Mutating a nanobody against mitochondrial glutaredoxin-2

The surface this nanobody covered on mitochondrial glutaredoxin-2 was a short stretch of beta strand and the helices on either side, a mixture of hydrocarbon side chains, charged groups and accessible backbone. The structures were computed, and every verdict came from a prediction about the interface rather than a measurement of affinity.

The target sequence was: MASPKAVEVKNLISSDKVVIFSKTYCPYCKLAKEIFDKLKENYTAIELDLRDDGEEIQGILGEITGAKTVPRVFVKGNCLGGGSDVKTLYEKGELKTLVDA

The starting nanobody was: QVQLVESGGGSVQAGGSLRLSCAASGRTFSERLMAWFRQAPGKERENVAVIFAIGGAPYYAESVKGRFTISRDNAKNTVYLQMNSLKPEDTAVYYCAATKNEYAPFRSESNYAYWGQGTQVTVSS

Co-folded model of the target and the binder:
Amino acid sequence: MASPKAVEVKNLISSDKVVIFSKTYCPYCKLAKEIFDKLKENYTAIELDLRDDGEEIQGILGEITGAKTVPRVFVKGNCLGGGSDVKTLYEKGELKTLVDA
Amino acid sequence: QVQLVESGGGSVQAGGSLRLSCAASGRTFSERLMAWFRQAPGKERENVAVIFAIGGAPYYAESVKGRFTISRDNAKNTVYLQMNSLKPEDTAVYYCAATKNEYAPFRSESNYAYWGQGTQVTVSS
């Protein structure tokens, strides 16, 4: 049985078409947001450094995705990875397709 | 542990079709991302198609969109890759792969914990 916090994190993942787990000071988090801005796509950013439970959420992201670094980027509930993964998908022209599919 | 066994590879003329199968062991097959990767001679292994555990449309590399279809049969613990309109550039060893986690990032091969041994596909012109 998943913990209440794990359930909460999975609900956050599914809460918008694009969800970015982020920290306000992180350069790669800013990059990921700018990429979605360039695509004119709305996103929900969850700023872990502004939440009392941020470290617990980050730990659960590590458990369910295999890495707990920020950004952790989700499109339609599917993990794209971090900022470099989003950048690569964007540069290959594949990111818009994933968002629209 | 998870074991993956590919089958269905072979030789075909350009324009032809092949269907690859990947039989998986393990209780949590339905909860894993499953993918096909391929490696042509002298090239890096590349992601070809991904079928997600949590739903949504499968991912396809741009080079195979419209020609390849990935599907899964959870009752048989099997993933398929239907390859139509094959081209010589599709010649490669094709690998079935699975993630450890249902929320693992799908694109990079480093996120796939389990791999088959590969099956050769050769497309002659």

Residues were numbered sequentially along each chain, not by an antibody scheme. At the start, the binder's CDR2 loop lay over target Gly77, Asn78, Glu94 and Leu98, while CDR3 stretched from target Lys10 across Cys79 to Leu89. Every mutation was in the binder, and each mutant was built on and compared with the current lead, the best design up to that point.

With G55N in CDR2, predicted binding was stronger, and this mutant became the current lead. The glycine had only grazed target Asn78, and the asparagine brushed Lys76 as well, while binder Tyr59 lost touch with target Leu98. An amide suits such polar surroundings, but these faint contacts did not clearly explain the gain.

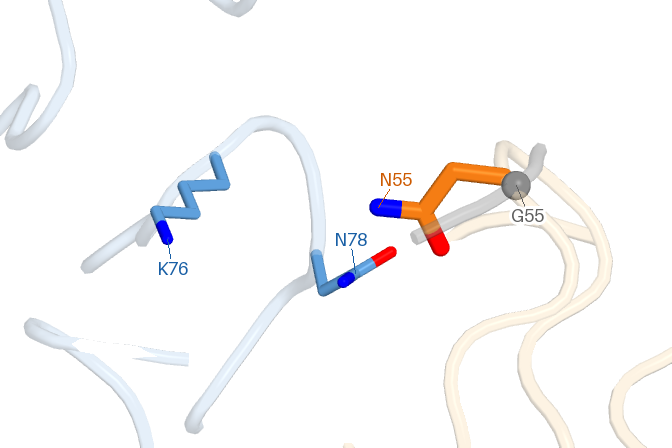
G55N is shown near target Lys76 and Asn78, with the old side chain gray, the new one orange and target residues blue. The close-ups each come from a single predicted structure, whose polar contacts are dashed; the text goes by what most predictions agree on, which may be fewer bonds.

F106I, in CDR3, was predicted to be strongly deleterious. The phenylalanine had rested against target Leu80, Leu89 and Leu98, and with isoleucine the complex could not be modelled reliably. A shorter, branched side chain probably could not span those leucines.

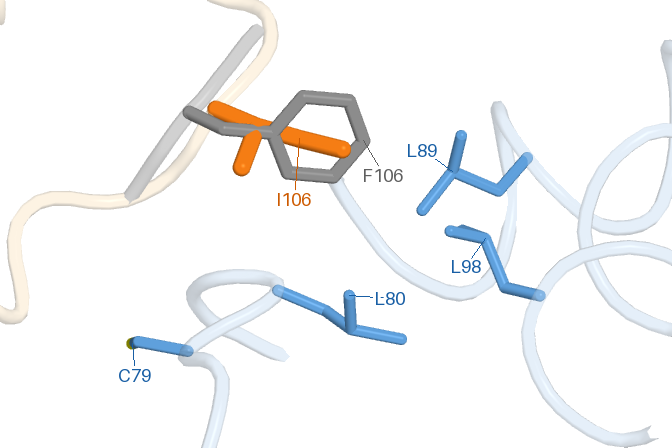
F106I is shown with target Cys79, Leu80, Leu89 and Leu98.

A57I, in CDR2, was predicted to be beneficial and was carried forward. The alanine had made no consistent contact, whereas isoleucine reached target Lys76 and Ala101, plausibly filling unused space. Binder Asn55 gained a hydrogen bond to the target's Lys76 backbone, binder Tyr59 recovered target Leu98, and the backbone of framework Glu62 bonded to target Glu94.

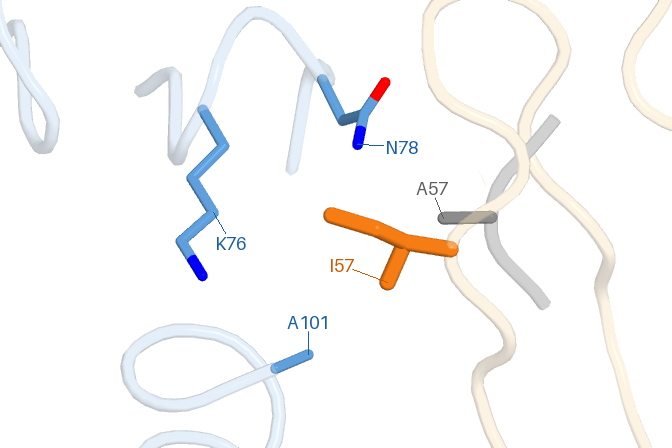
A57I is shown with target Lys76, Asn78 and Ala101.

I57W made predicted binding much weaker and was dropped. Tryptophan kept target Ala101 but traded Lys76 for Leu98. Three binder residues lost hydrogen bonds: Asn55 to target Asn78, Glu62 to Glu94, and Lys65 to Thr97. The large ring seemed to unsettle its neighbors.

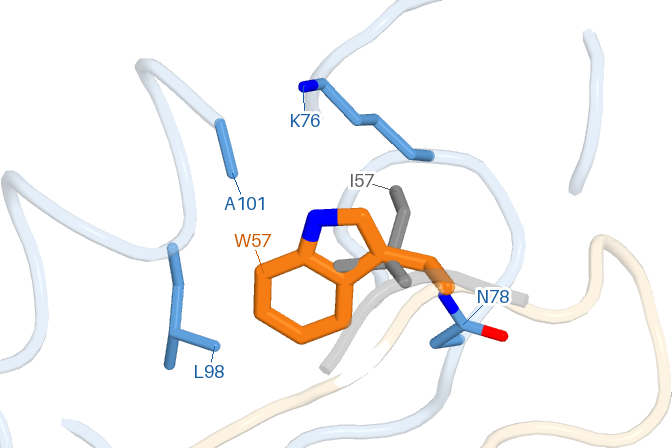
I57W is shown with target Lys76, Asn78, Leu98 and Ala101.

The reversion N55G was predicted to be deleterious, so asparagine stayed. In the current lead it hydrogen-bonded to target Asn78 and the Lys76 backbone, and glycine did neither. New contacts elsewhere, including a salt bridge from binder Arg107 to target Asp85, apparently did not compensate.

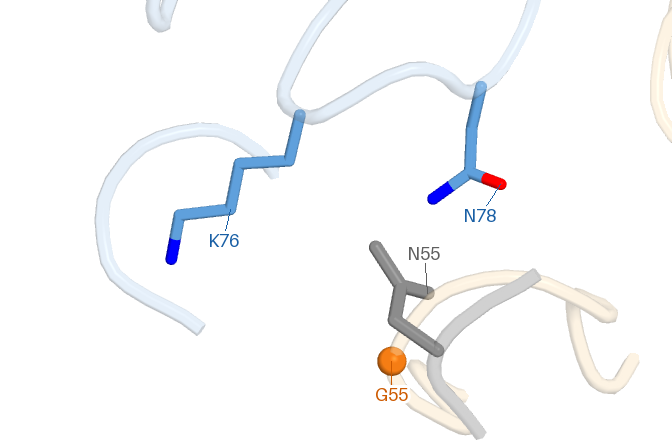
N55G is shown with target Lys76 and Asn78.

N55Q and F106L together gave weaker predicted binding, and the current lead stood. Glutamine, one carbon longer, lost both of the asparagine's hydrogen bonds. Leucine preserved the backbone hydrogen bond to target Cys79 but reached only Leu89 of the three leucines. Either mutation could have been responsible.

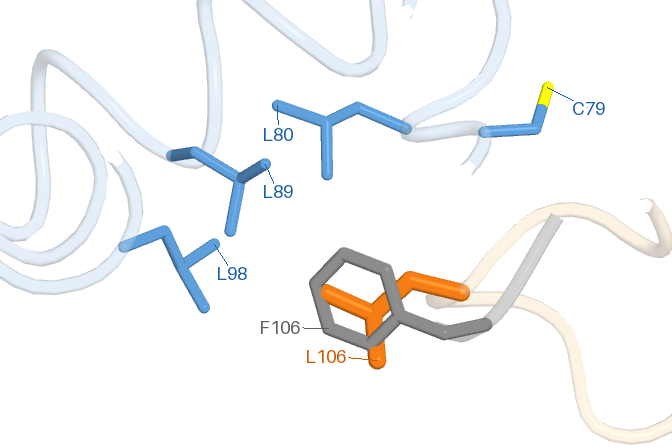
F106L is shown with target Cys79, Leu80, Leu89 and Leu98.

Y103F, in CDR3, was predicted to be neutral, and tyrosine was retained. Both rings lay against target Lys10, Ile13 and Ile64, which suggested that the hydroxyl contributed little.

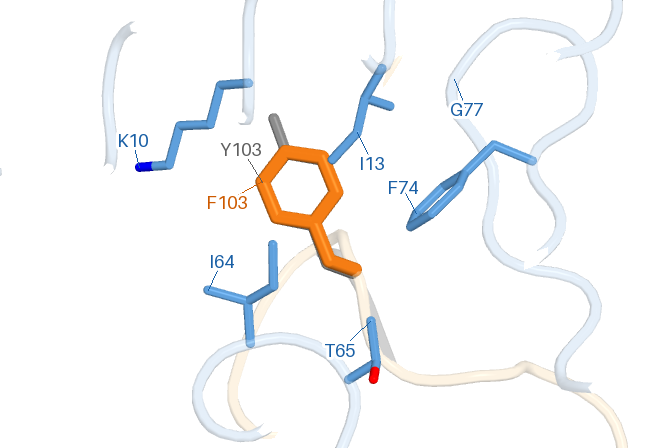
Y103F is shown with target Lys10, Ile13, Ile64, Thr65, Phe74 and Gly77.

For F52L, in CDR2, predicted binding was far weaker, and the mutant was set aside. The phenylalanine had bridged target Asn78 and Leu98, and leucine yielded no trustworthy model of the complex. Hydrophobicity without the broad, flat ring was apparently insufficient.

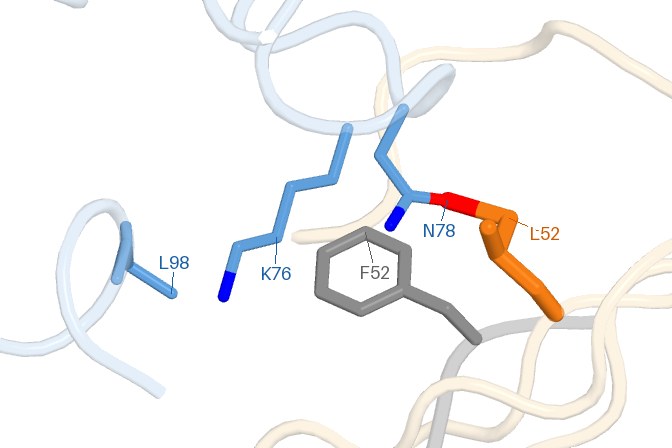
F52L is shown with target Lys76, Asn78 and Leu98.

F106W was predicted to be severely deleterious and went no further. No dependable binding geometry emerged to replace the phenylalanine's fit among the target's three leucines. With smaller side chains also faring poorly, this site appeared to select for size and shape.

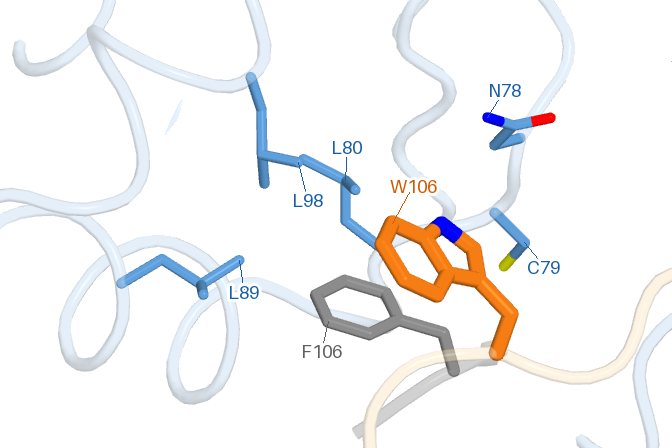
F106W is shown with target Asn78, Cys79, Leu80, Leu89 and Leu98.

Y103R left predicted binding much weaker, and the current lead held. Arginine stayed against target Ile64 and hydrogen-bonded to the Ile64 and Gly77 backbone, but gave up Lys10 and Ile13. Binder Glu102 picked up a salt bridge to target Lys10, while both framework hydrogen bonds disappeared. The new polar contacts seemed a poor exchange for the ring.

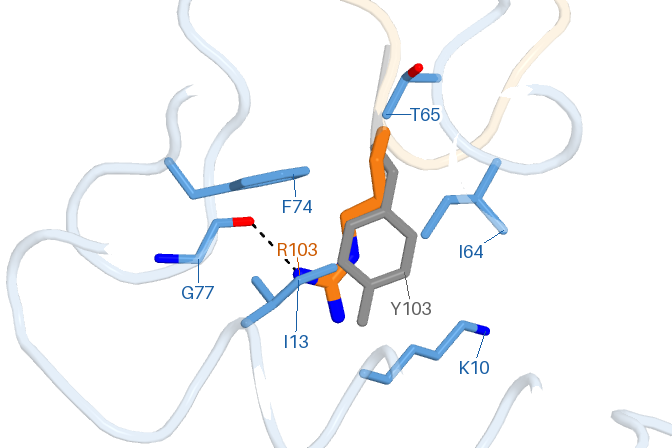
Y103R is shown with target Lys10, Ile13, Ile64, Thr65, Phe74 and Gly77.

The CDR3 pair N101D and R107K was predicted to be strongly deleterious and was not kept. Aspartate lost the asparagine's hydrogen bond to the target's Ile64 backbone and put a negative charge near Glu63. Lysine retained the arginine's salt bridge to target Glu94 and its like-charge encounter with Lys92, but no longer nestled against Leu89 or Lys92. Their separate effects could not be resolved.

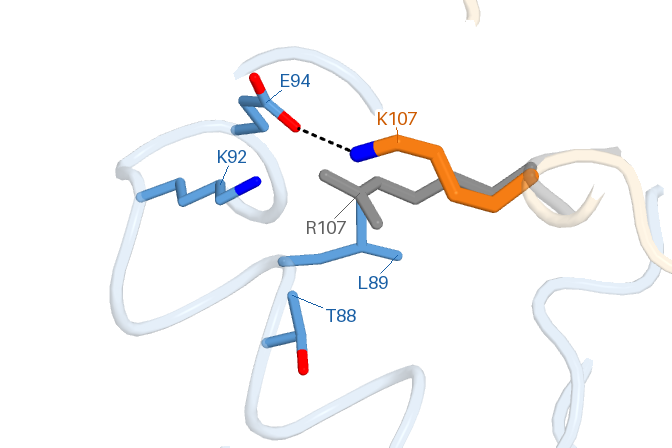
R107K is shown with target Thr88, Leu89, Lys92 and Glu94.

Combining F52T with N101M made predicted binding far weaker, and both were discarded. The ring over target Asn78 and Leu98 was removed along with the amide that bonded to the Ile64 backbone. The model was too uncertain to show new contacts or apportion blame.

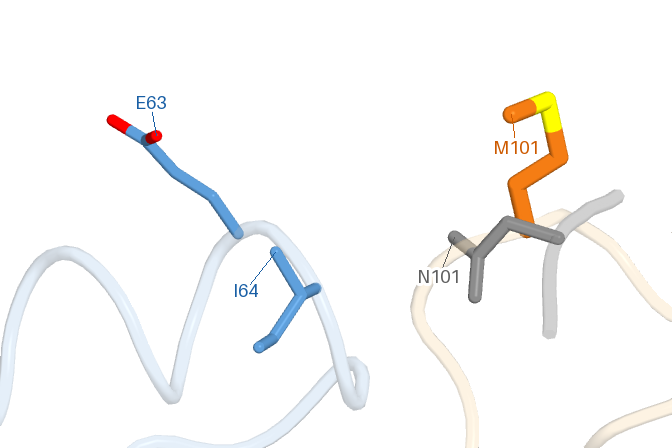
N101M is shown near target Glu63 and Ile64, with the mutant laid onto the earlier design's pose.

F52E with N101L was also predicted to be highly deleterious, leaving the current lead in place. The same two side chains were lost, and again no credible arrangement emerged. A charge beside target Leu98 could have been costly, though the mutations were not separated.

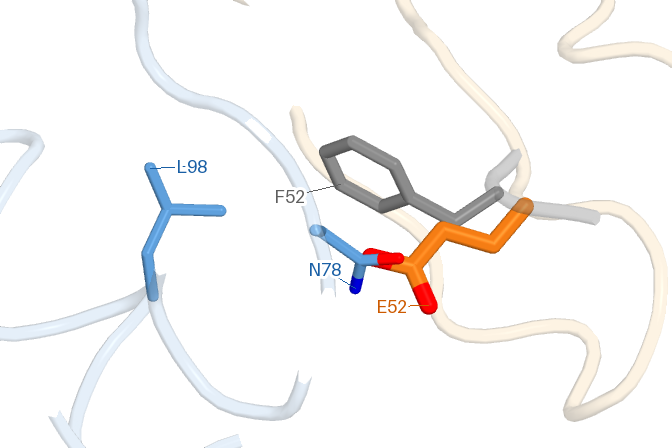
F52E is shown near target Asn78 and Leu98, with the mutant laid onto the earlier design's pose.

When N55Q was paired with Y103L, predicted binding was much weaker, and neither was adopted. Glutamine again lost the hydrogen bonds to target Lys76 and Asn78. Leucine touched target Ile64 and formed a backbone hydrogen bond with it, but missed Lys10 and Ile13. Both losses may have mattered.

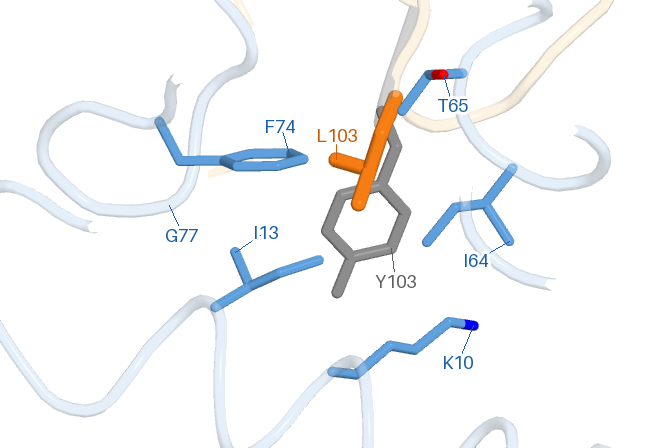
Y103L is shown with target Lys10, Ile13, Ile64, Thr65, Phe74 and Gly77.

R107L was predicted to be beneficial, and this mutant became the current lead. Leucine kept contact with target Leu89, gave up the salt bridge to Glu94, and removed the positive charge beside Lys92. Relief of that repulsion, together with a hydrophobic partner for Leu89, plausibly outweighed the lost ion pair.

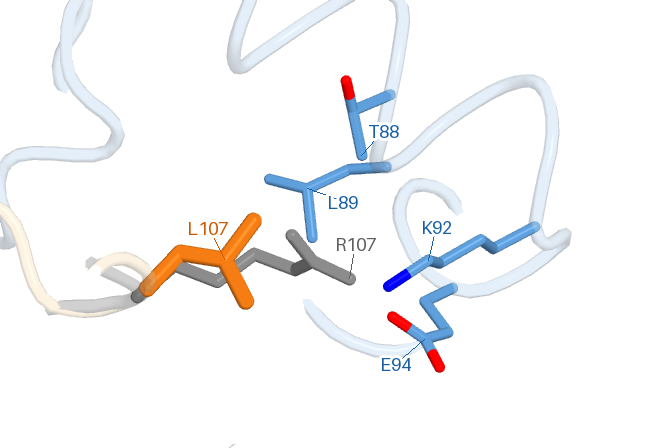
R107L is shown with target Thr88, Leu89, Lys92 and Glu94.

With R32H, in CDR1, predicted binding was weaker, so arginine remained. Neither side chain consistently touched the target, but binder Phe52 lost contact with target Leu98. The effect may have been indirect, through the positioning of the loops.

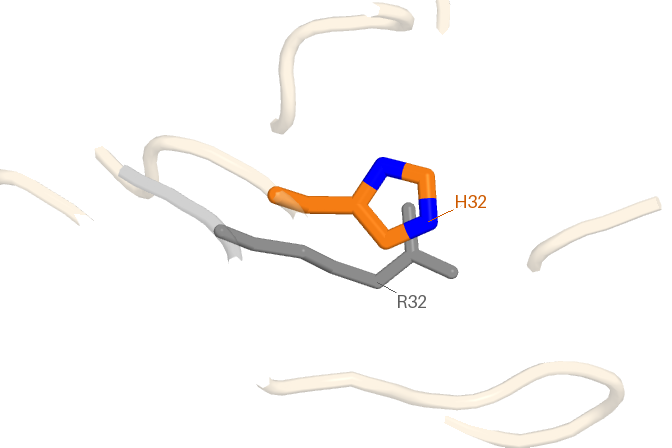
R32H is shown with no target residue close enough to draw.

Y103N was predicted to be deleterious and was left behind. Asparagine hydrogen-bonded to the target backbone at Ile64, Gly77 and Cys79, but abandoned the ring's packing against Lys10, Ile13 and Ile64. Binder Phe52 also lost target Leu98. Once more, extra hydrogen bonds did not appear to replace an aromatic ring.

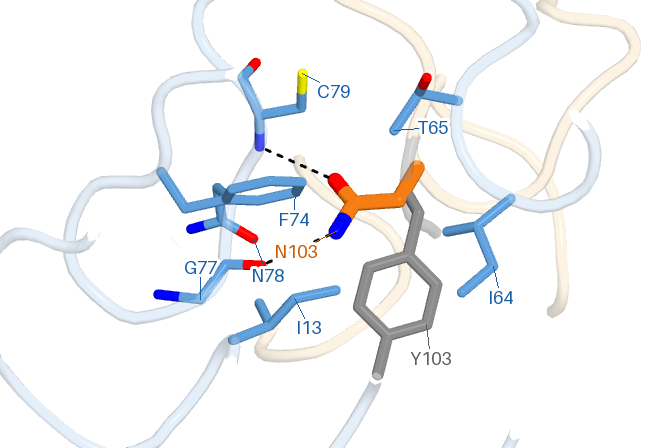
Y103N is shown with target Ile13, Ile64, Thr65, Phe74, Gly77, Asn78 and Cys79.

L33N in CDR1 and E102A in CDR3 together gave stronger predicted binding, and both were kept. Neither position made lasting contact with the target before or after, so the contacts offered no explanation, and neither mutation could be credited alone.

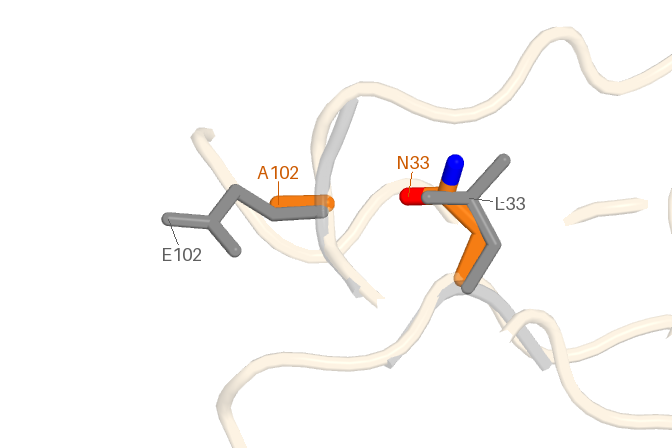
L33N and E102A are shown with no target residue close enough to draw.

That mutant was the best overall, carrying L33N, G55N, A57I, E102A and R107L. Its interface was modelled with confidence, and its predicted binding was far stronger than the starting nanobody's.

The final sequence was: QVQLVESGGGSVQAGGSLRLSCAASGRTFSERNMAWFRQAPGKERENVAVIFAINGIPYYAESVKGRFTISRDNAKNTVYLQMNSLKPEDTAVYYCAATKNAYAPFLSESNYAYWGQGTQVTVSS

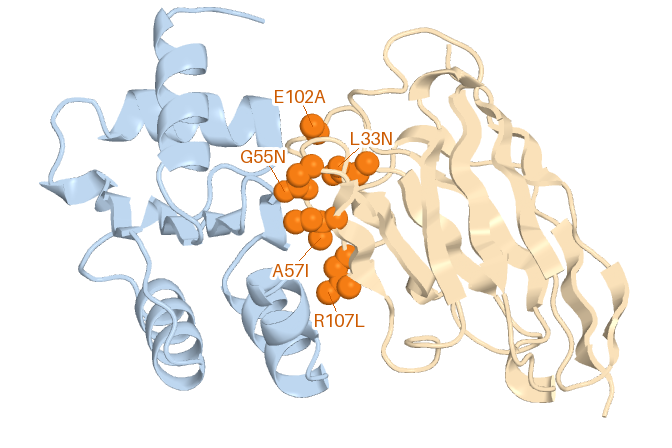
The whole final complex is shown with the target pale blue, the binder pale orange and side chains that differ from the start as orange spheres.

For this target, the predictions favored three aromatic anchors on the binder: Phe52 over target Asn78 and Leu98, Phe106 among target Leu80, Leu89 and Leu98, and tyrosine or phenylalanine at 103 against target Lys10, Ile13 and Ile64. Around them, they favored a short amide at 55 for target Lys76 and Asn78, a medium-sized hydrophobic side chain at 57 for Lys76 and Ala101, and an uncharged leucine at 107 beside Thr88 and Leu89. Binder Tyr59, Glu62, Lys65 and Pro105 completed the modelled interface but were never varied, and Asn101 was never changed alone.

The predictions argued against nonaromatic replacements for the anchors, even ones that added hydrogen bonds, against tryptophan at binder positions 57 or 106, and against a positive charge beside target Lys92.